A binder to this site on a DUF493 domain-containing protein from Flavobacteriia faces mixed chemistry. Helices, strands and a terminal tail place greasy side chains near charged ones, and covering the first sort risks stripping water from the second. The binder here is a nanobody, and all structures and binding effects described are computed rather than measured.

Target sequence: MSEENKNQEQKTEEFYIKLKEELNKVEEFPKDFTYKFILPTDNQKIAELKKVFDGARAQFQNRESKNGKYTSITAVIYALDADQVIHYYKKAGEIEGIIML

Starting nanobody: QLQLVESGGGLVQAGGSLRLSCTASGFAFLMGWFRQGPGKEREFVASISGSRGTTYYADSVKGRFTISRDNAKNTLYLQMNSLKSEDTAVYYCAAYEPKNSEYMNEPDYWGKGTRVTVSS

The two are predicted to dock like this:
């Protein structure tokens, strides 16, 4: 594994450690949790993202940008705890070109 | 609720370098820098995701500016090299709120800004 890949993996791990801390401070689980994603407008990538949530019974809303180049996807799940929230962030993050808000 | 505080602005000669910092009071997935030059509208400069470190740059700064973040410290950086007079602006740290933000040009939280002046 290259030094850049090791460094980025460490930064990603630090990000999710901080996210878990923040979620546990500000959220009272279980609750509805809202994700917002931005993808290039591509039916395969959008379907790939929706498949990430197959086990979560997610509710989705999509909205294209004015020029049609990007699609905003809102996903709402009933999240049991911060680890479940992070699980879906990690899986969604594998999609090429995804922006997670 | 999220507070952003920039630092590191100043006067620098053309061709020089400057490093901006921004400390956030809380957590954000996507953070970025915007700038507003004299008599101009505020424009996007760069952004970086916290999760994978993916970076995005305006064409005018590609190759000269480098955005980075330290997720443990909730701190965002902008390394500015090969500065030009056109880079003179107030630089704003920005962050996005999942419920409101739909596009990268629509940040929800802004710092007060730090002034960068590039002299010839």
């Amino acid at each position: 594994m290259s030094e850049e890949n090791k460094n980025q993996e460490q930064k990603t791990e630090e990000f999710y450690i901080k996210l878990k801390e923040e979620l546990n401070k500000v959220e009272e689980f279980p609750k509805d949790f809202t994700y917002k994603f931005i993808l290039p407008t591509d039916n395969q990538k959008i379907a790939e993202l929706k498949k990430v949530f197959d086990g979560a019974r997610a509710q989705f809303q999509n909205r294209e940008s004015k020029n049609g180049k990007y699609t905003s996807i809102t996903a709402v799940i009933y999240a049991l705890d911060a680890d479940q929230v992070i699980h879906y962030y990690k899986k969604a993050g594998e999609i090429e070109g995804i922006i997670m808000l | 609720q999220l507070q952003l505080v920039e630092s590191g602005g100043g006067l620098v000669q053309a061709g020089g370098s400057l490093r901006l910092s921004c400390t956030a009071s809380g957590f954000a997935f996507l953070m970025g820098w915007f700038r507003q030059g004299p008599g101009k509208e505020r424009e996007f400069v760069a952004s970086i995701s916290g999760s994978r470190g993916t970076t995005y740059y305006a064409d005018s700064v590609k190759g000269r500016f480098t955005i980075s973040r330290d997720n443990a410290k909730n701190t965002l950086y902008l390394q500015m090299n090969s500065l030009k007079s056109e880079d003179t602006a107030v630089y704003y740290c920005a962050a996005y709120e999942p419920k409101n933000s739909e596009y990268m040009n629509e940040p929800d939280y802004w710092g007060k800004g730090t002034r960068v002046t590039v002299s010839s």

Numbering runs sequentially along each chain, with no antibody scheme. Each step makes substitutions in the reference, the best design so far, initially the starting nanobody.

## Step 1: L30I

What does moving a side-chain branch in the binder's first loop, CDR1, do? L30I is predicted to bind worse, and Leu30 stays. Isoleucine branches nearer the backbone, but neither the start nor this variant docks reliably, so contacts cannot explain the loss.

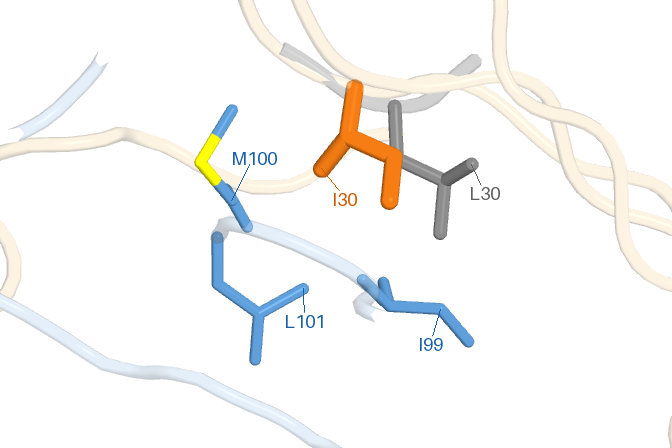
L30I with target Ile99, Met100 and Leu101; close-ups show the old side chain in gray, the new in orange and target residues in blue. In every panel, a dashed line is a polar contact in that particular model; the text follows the consensus of the predictions, so the two can differ.

## Step 2: S51L

What if a small hydroxyl side chain in CDR2 becomes a larger hydrocarbon? S51L is predicted to bind worse and is dropped. Added bulk could be responsible, though both poses are uncertain.

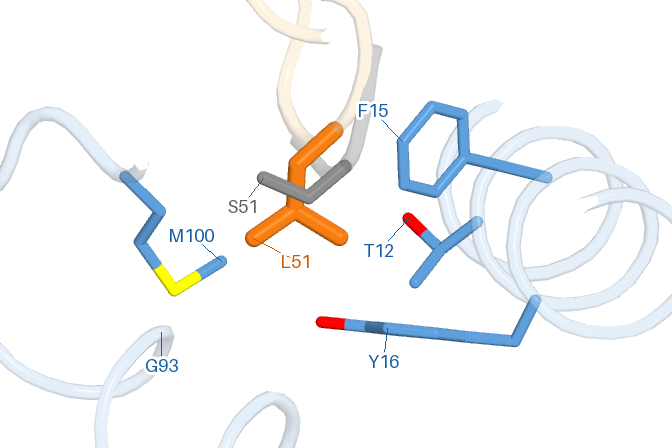
S51L with target Thr12, Phe15 and Tyr16.

## Step 3: G50R

How does arginine fare at the neighbouring glycine? G50R is also predicted to bind worse, so Gly50 remains. Arginine adds size and charge and restricts the backbone, but there is no dependable pose to tell these effects apart.

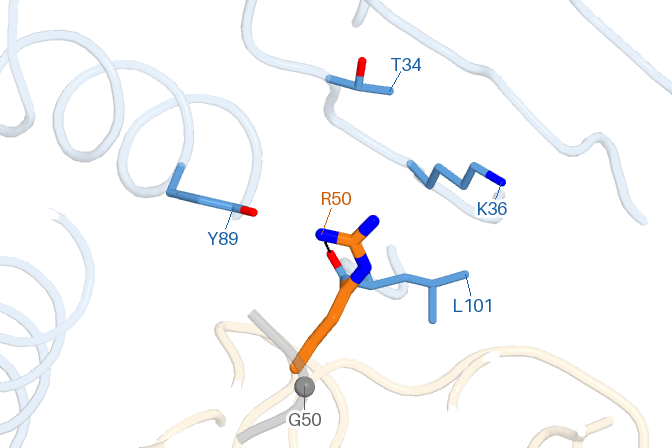
G50R with target Thr34, Lys36, Tyr89 and Leu101, the old binder overlaid on the new pose.

## Step 4: E102N

What follows from exchanging an acid in CDR3 for a shorter, neutral amide? With E102N the nanobody is predicted to bind worse, and the reference stands. Neither design settles clearly on the target, so no particular contact can be blamed.

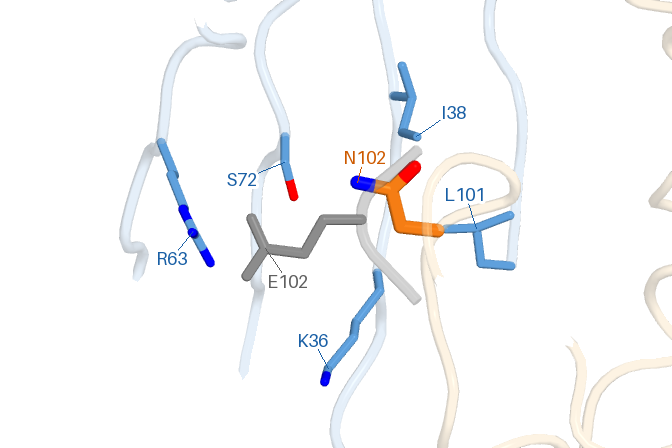
E102N with target Lys36, Arg63 and Ser72.

## Step 5: P98M

What happens when a rigid proline in CDR3 becomes flexible methionine? P98M is predicted to bind worse, and Pro98 is kept. Proline may help shape the loop, although the poses are too uncertain to show it.

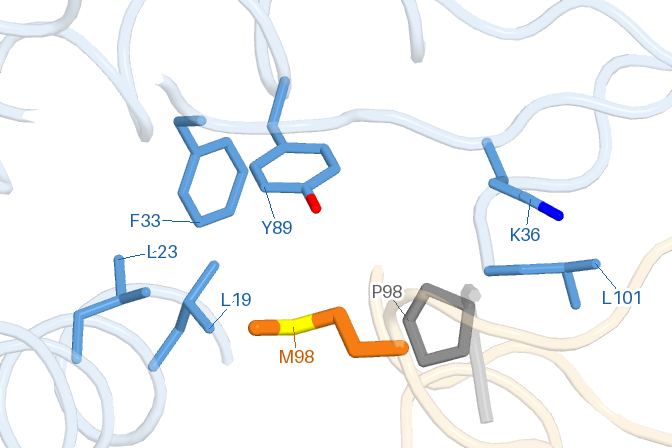
P98M with target Phe33, Lys36, Tyr89 and Leu101.

## Step 6: S101W and Y103H

What comes of adding one aromatic side chain to CDR3 while shrinking another? S101W with Y103H is predicted to bind about as well as the reference, which is retained.

This variant does take a definite pose. Binder Trp101 lies against target Lys36 and Ser72, while binder His103 finds no lasting partner. Gaining a plausible contact evidently need not improve the ranking, and the separate effects of the two substitutions are unknown.

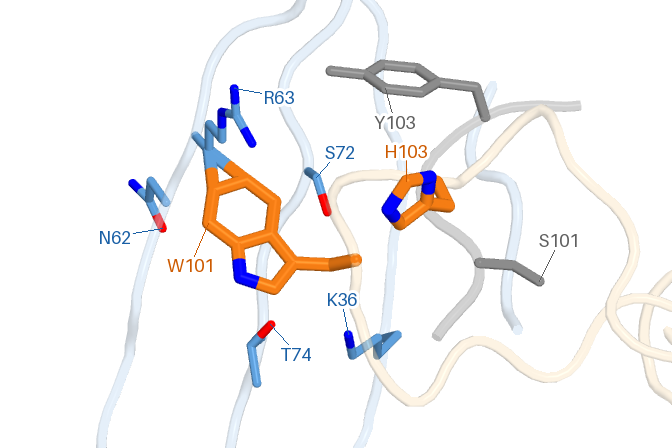
S101W and Y103H with target Lys36, Arg63 and Ser72, the old binder overlaid on the new pose.

## Step 7: S51R

How does a long, charged side chain do at binder position 51? S51R is predicted to bind worse and is set aside, again without a trustworthy pose. Since both leucine and arginine lose to serine, small size may be what this position needs.

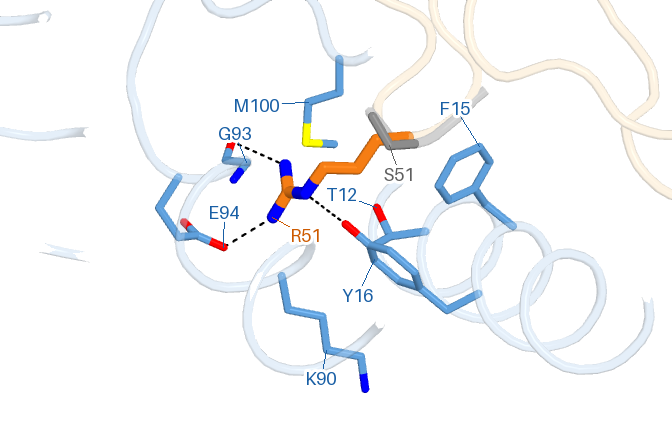
S51R with target Thr12, Phe15, Tyr16 and Glu94.

## Step 8: Y103S

What if binder position 103 keeps a hydroxyl but sheds its ring? Y103S is predicted to bind far better and becomes the reference.

The nanobody now has a well-defined pose, yet its Ser103 only grazes target Ile38. So slight a contact hardly explains the gain. More likely tyrosine obstructs docking or favours an unsuitable loop shape. Histidine may give some of the same relief in step 6, though the accompanying tryptophan clouds that comparison.

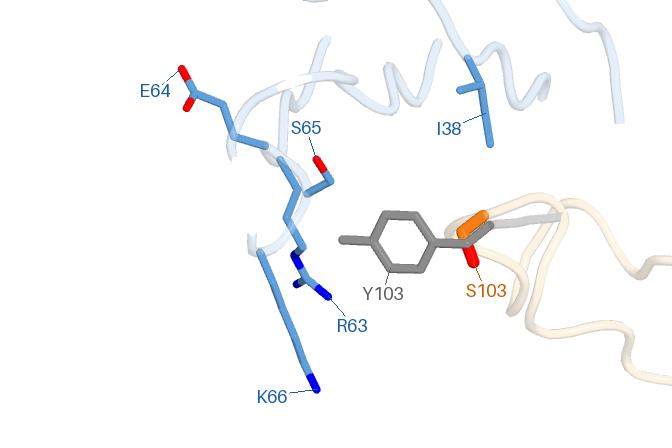
Y103S with target Ile38, Arg63, Glu64 and Ser65.

## Step 9: Y96S

How does the same exchange play out near the start of CDR3? Y96S is predicted to bind far worse, so Tyr96 stays.

In the reference, binder Tyr96 rests against Leu101, the target's last residue. With serine, the pose becomes uncertain. The ring probably gives that leucine a broad nonpolar surface that serine cannot supply. One substitution can thus have opposite effects within a single loop.

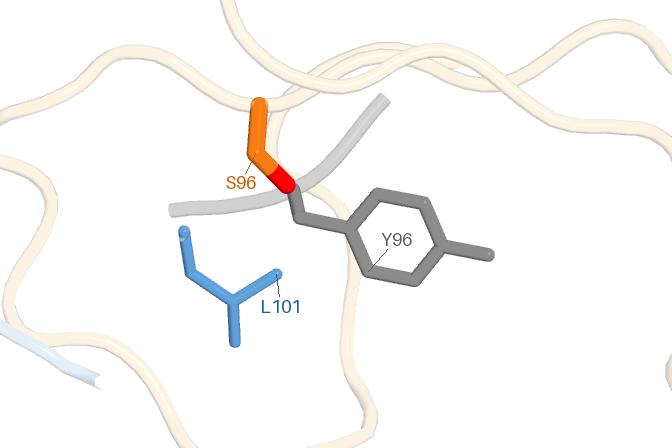
Y96S with target Leu101.

## Step 10: F27Y

What difference does one hydroxyl on a CDR1 ring make? The F27Y variant is predicted to bind far worse and is discarded.

Binder Phe27 nestles against target Phe15, Lys18, Leu19 and Glu22 along a helix, where even the charged residues offer hydrocarbon stems. Tyrosine merely brushes target Leu19 and Glu22. Its hydroxyl needs both room and a hydrogen-bond partner or water, which may keep the ring from seating.

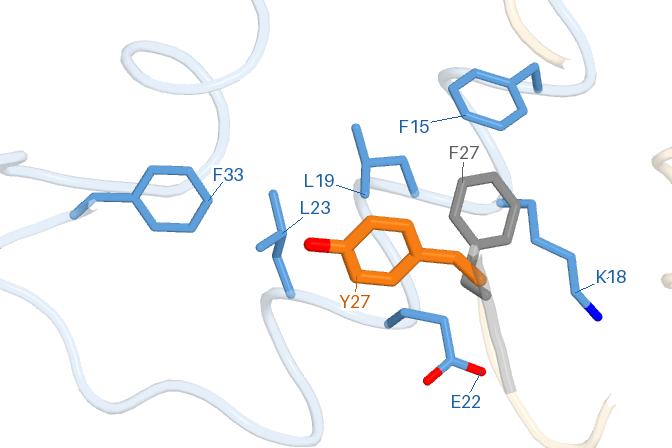
F27Y with target Phe15, Lys18, Leu19 and Glu22.

## Step 11: F27Q

What about a flexible amide at that position? F27Q is predicted to bind far worse, leaving Phe27 in place.

The ring's packing against the target helix gives way to an unreliable pose. Glutamine could in principle hydrogen-bond with target Lys18 or Glu22, but both replacements suggest that this patch prefers a nonpolar ring.

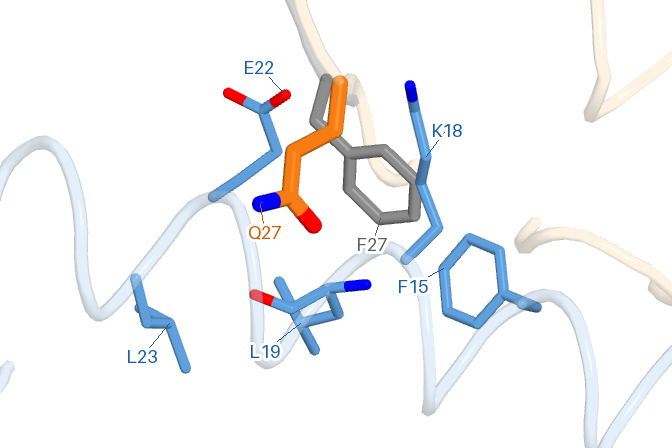
F27Q with target Phe15, Lys18, Leu19 and Glu22, the variant overlaid on the earlier design's pose.

## Step 12: K99L and S103G

What results from swapping a CDR3 lysine for leucine and a serine for glycine? Together, K99L and S103G are predicted to bind far worse, and neither is kept.

In the reference, binder Lys99 leans on target Thr34 and binder Ser103 skims target Ile38. The variant has no clear docking position. Leucine may fit poorly, or glycine may loosen the loop, but the pair cannot distinguish these causes.

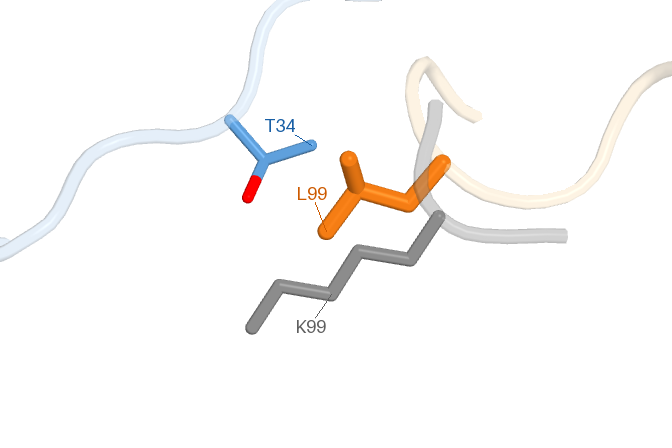
K99L with target Thr34.

## Step 13: F29L

How does one hydrophobic side chain compare with another at binder position 29? F29L is predicted to bind far worse, and Phe29 remains.

Its ring touches target Phe15, Tyr16, Leu19 and Tyr89 in the helices, plus Met100 and Leu101 in the tail. With leucine, no convincing pose emerges. Spanning these segments seems to require phenylalanine's size and flat shape as well as its greasiness.

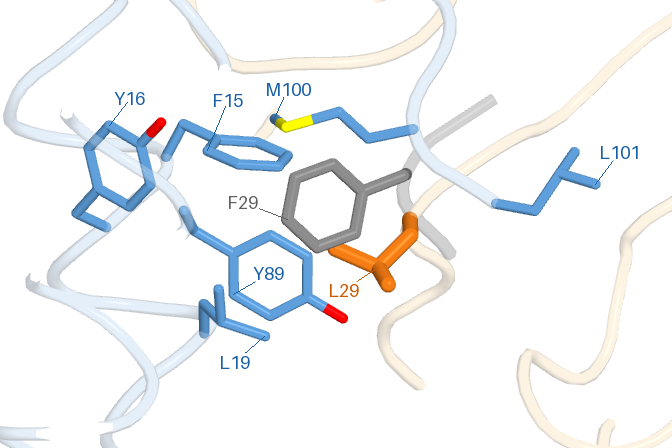
F29L with target Phe15, Tyr16, Leu19, Tyr89, Met100 and Leu101.

## Step 14: N100R and E102D

What if CDR3 gains an arginine while one of its acids is shortened? N100R with E102D is predicted to bind far worse, so the reference holds.

Beforehand, binder Asn100 lightly touches target Lys36. Binder Glu102 forms a salt bridge with that lysine, packs against target Arg63 and hydrogen-bonds to target Ser72. Afterwards, the new Arg100 has no steady partner, while the new Asp102 keeps the hydrogen bond and forms salt bridges with both basic residues. Elsewhere, binder Phe27 loses contact with target Glu22.

An extra salt bridge is therefore no guarantee of improvement. Positive charge near a basic patch, or a shift caused by the shorter acid, might outweigh it.

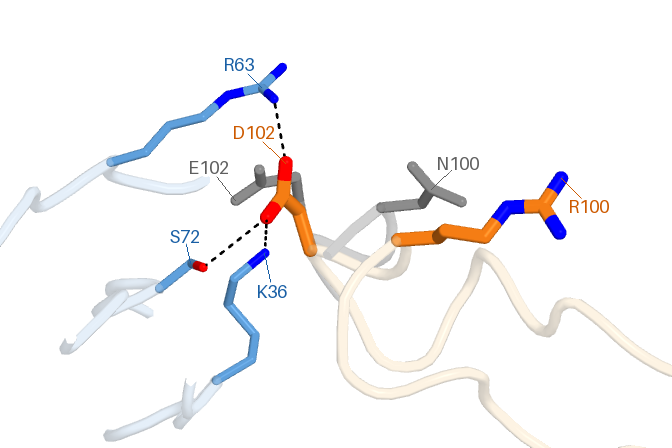
N100R and E102D with target Lys36, Arg63 and Ser72.

## Step 15: K99G and E102S

What happens when two charged CDR3 residues become small and neutral? The design carrying K99G and E102S is predicted to bind better and takes over as the reference.

Binder position 99 trades packing against target Thr34 for a backbone-to-backbone hydrogen bond with target Leu101. Binder Ser102 replaces glutamate's salt bridge and other contacts with a hydrogen bond to target Lys36. Binder Tyr56 also gains a hydrogen bond to the backbone of target Ile98. Meanwhile binder Phe29 and Asn71 stop packing against target Tyr16 and Phe15, respectively, and binder Arg52 loses its backbone hydrogen bond to target Gln8.

Glycine may let the main chain approach the target's tail, but neither substitution is tested alone. Nor is neutralizing position 102 a general benefit, given E102N in the starting background.

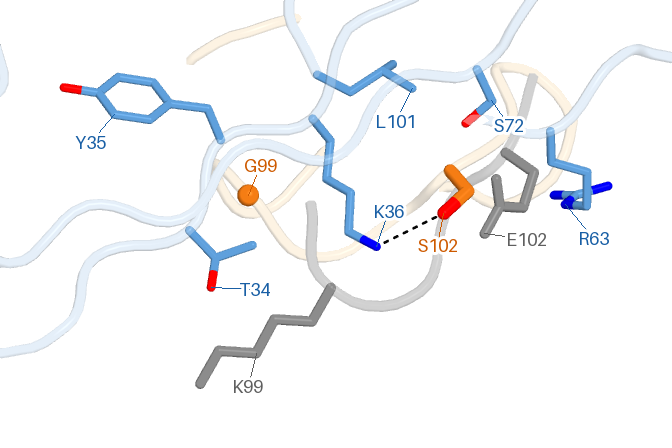
K99G and E102S with target Thr34, Lys36, Arg63, Ser72 and Leu101.

## Step 16: M104L

How does branched leucine compare with methionine in CDR3? M104L is predicted to bind better and is carried forward.

Both side chains pack against target Ile99, and binder Tyr56 loses its hydrogen bond to the backbone of target Ile98, so the contacts alone do not explain the gain. Leucine, being less flexible, may give up less freedom on binding.

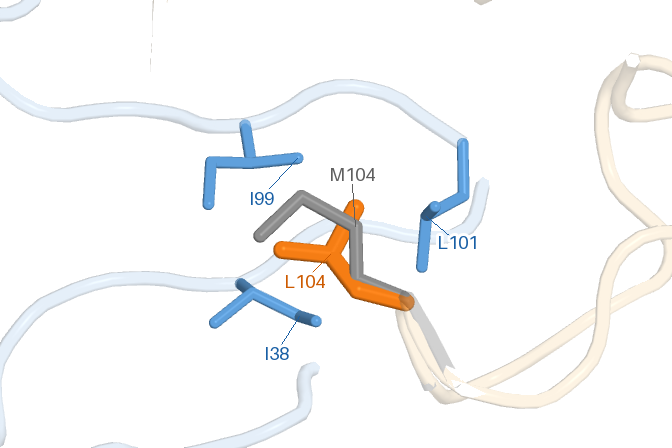
M104L with target Ile38, Ile99 and Leu101.

## The resulting design

The best design in the series combines K99G, E102S, Y103S and M104L. It is predicted to bind far better than the start, with a confidently modelled interface.

Final nanobody: QLQLVESGGGLVQAGGSLRLSCTASGFAFLMGWFRQGPGKEREFVASISGSRGTTYYADSVKGRFTISRDNAKNTLYLQMNSLKSEDTAVYYCAAYEPGNSSSLNEPDYWGKGTRVTVSS

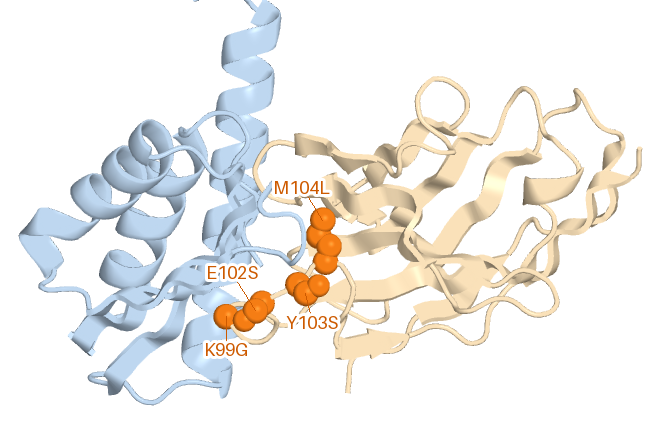
The final complex, with the target in pale blue, the binder in pale orange and side chains that differ from the start as orange spheres.

For this target, the predictions favor a hydrophobic core with small polar residues around it. Binder Phe27 covers the target helix around Phe15 and Leu19, and binder Phe29 links the helices to the tail. Along that tail, binder Leu30 and Tyr96 pack against target Leu101, and binder Leu104 meets target Ile99. Hydrogen bonds join the backbone of binder Ser51 to target Thr12, and binder Tyr56 to target Tyr70. Binder Gly99 and Ser102, favored as a pair, bond to the target's Leu101 backbone and Lys36, respectively.

The predictions also favor keeping binder positions 50, 51 and 103 small and retaining Pro98. They argue against polar replacements for binder Phe27, against isoleucine at 30, against removing the rings at 29 or 96, and against choosing a design for its salt bridges alone.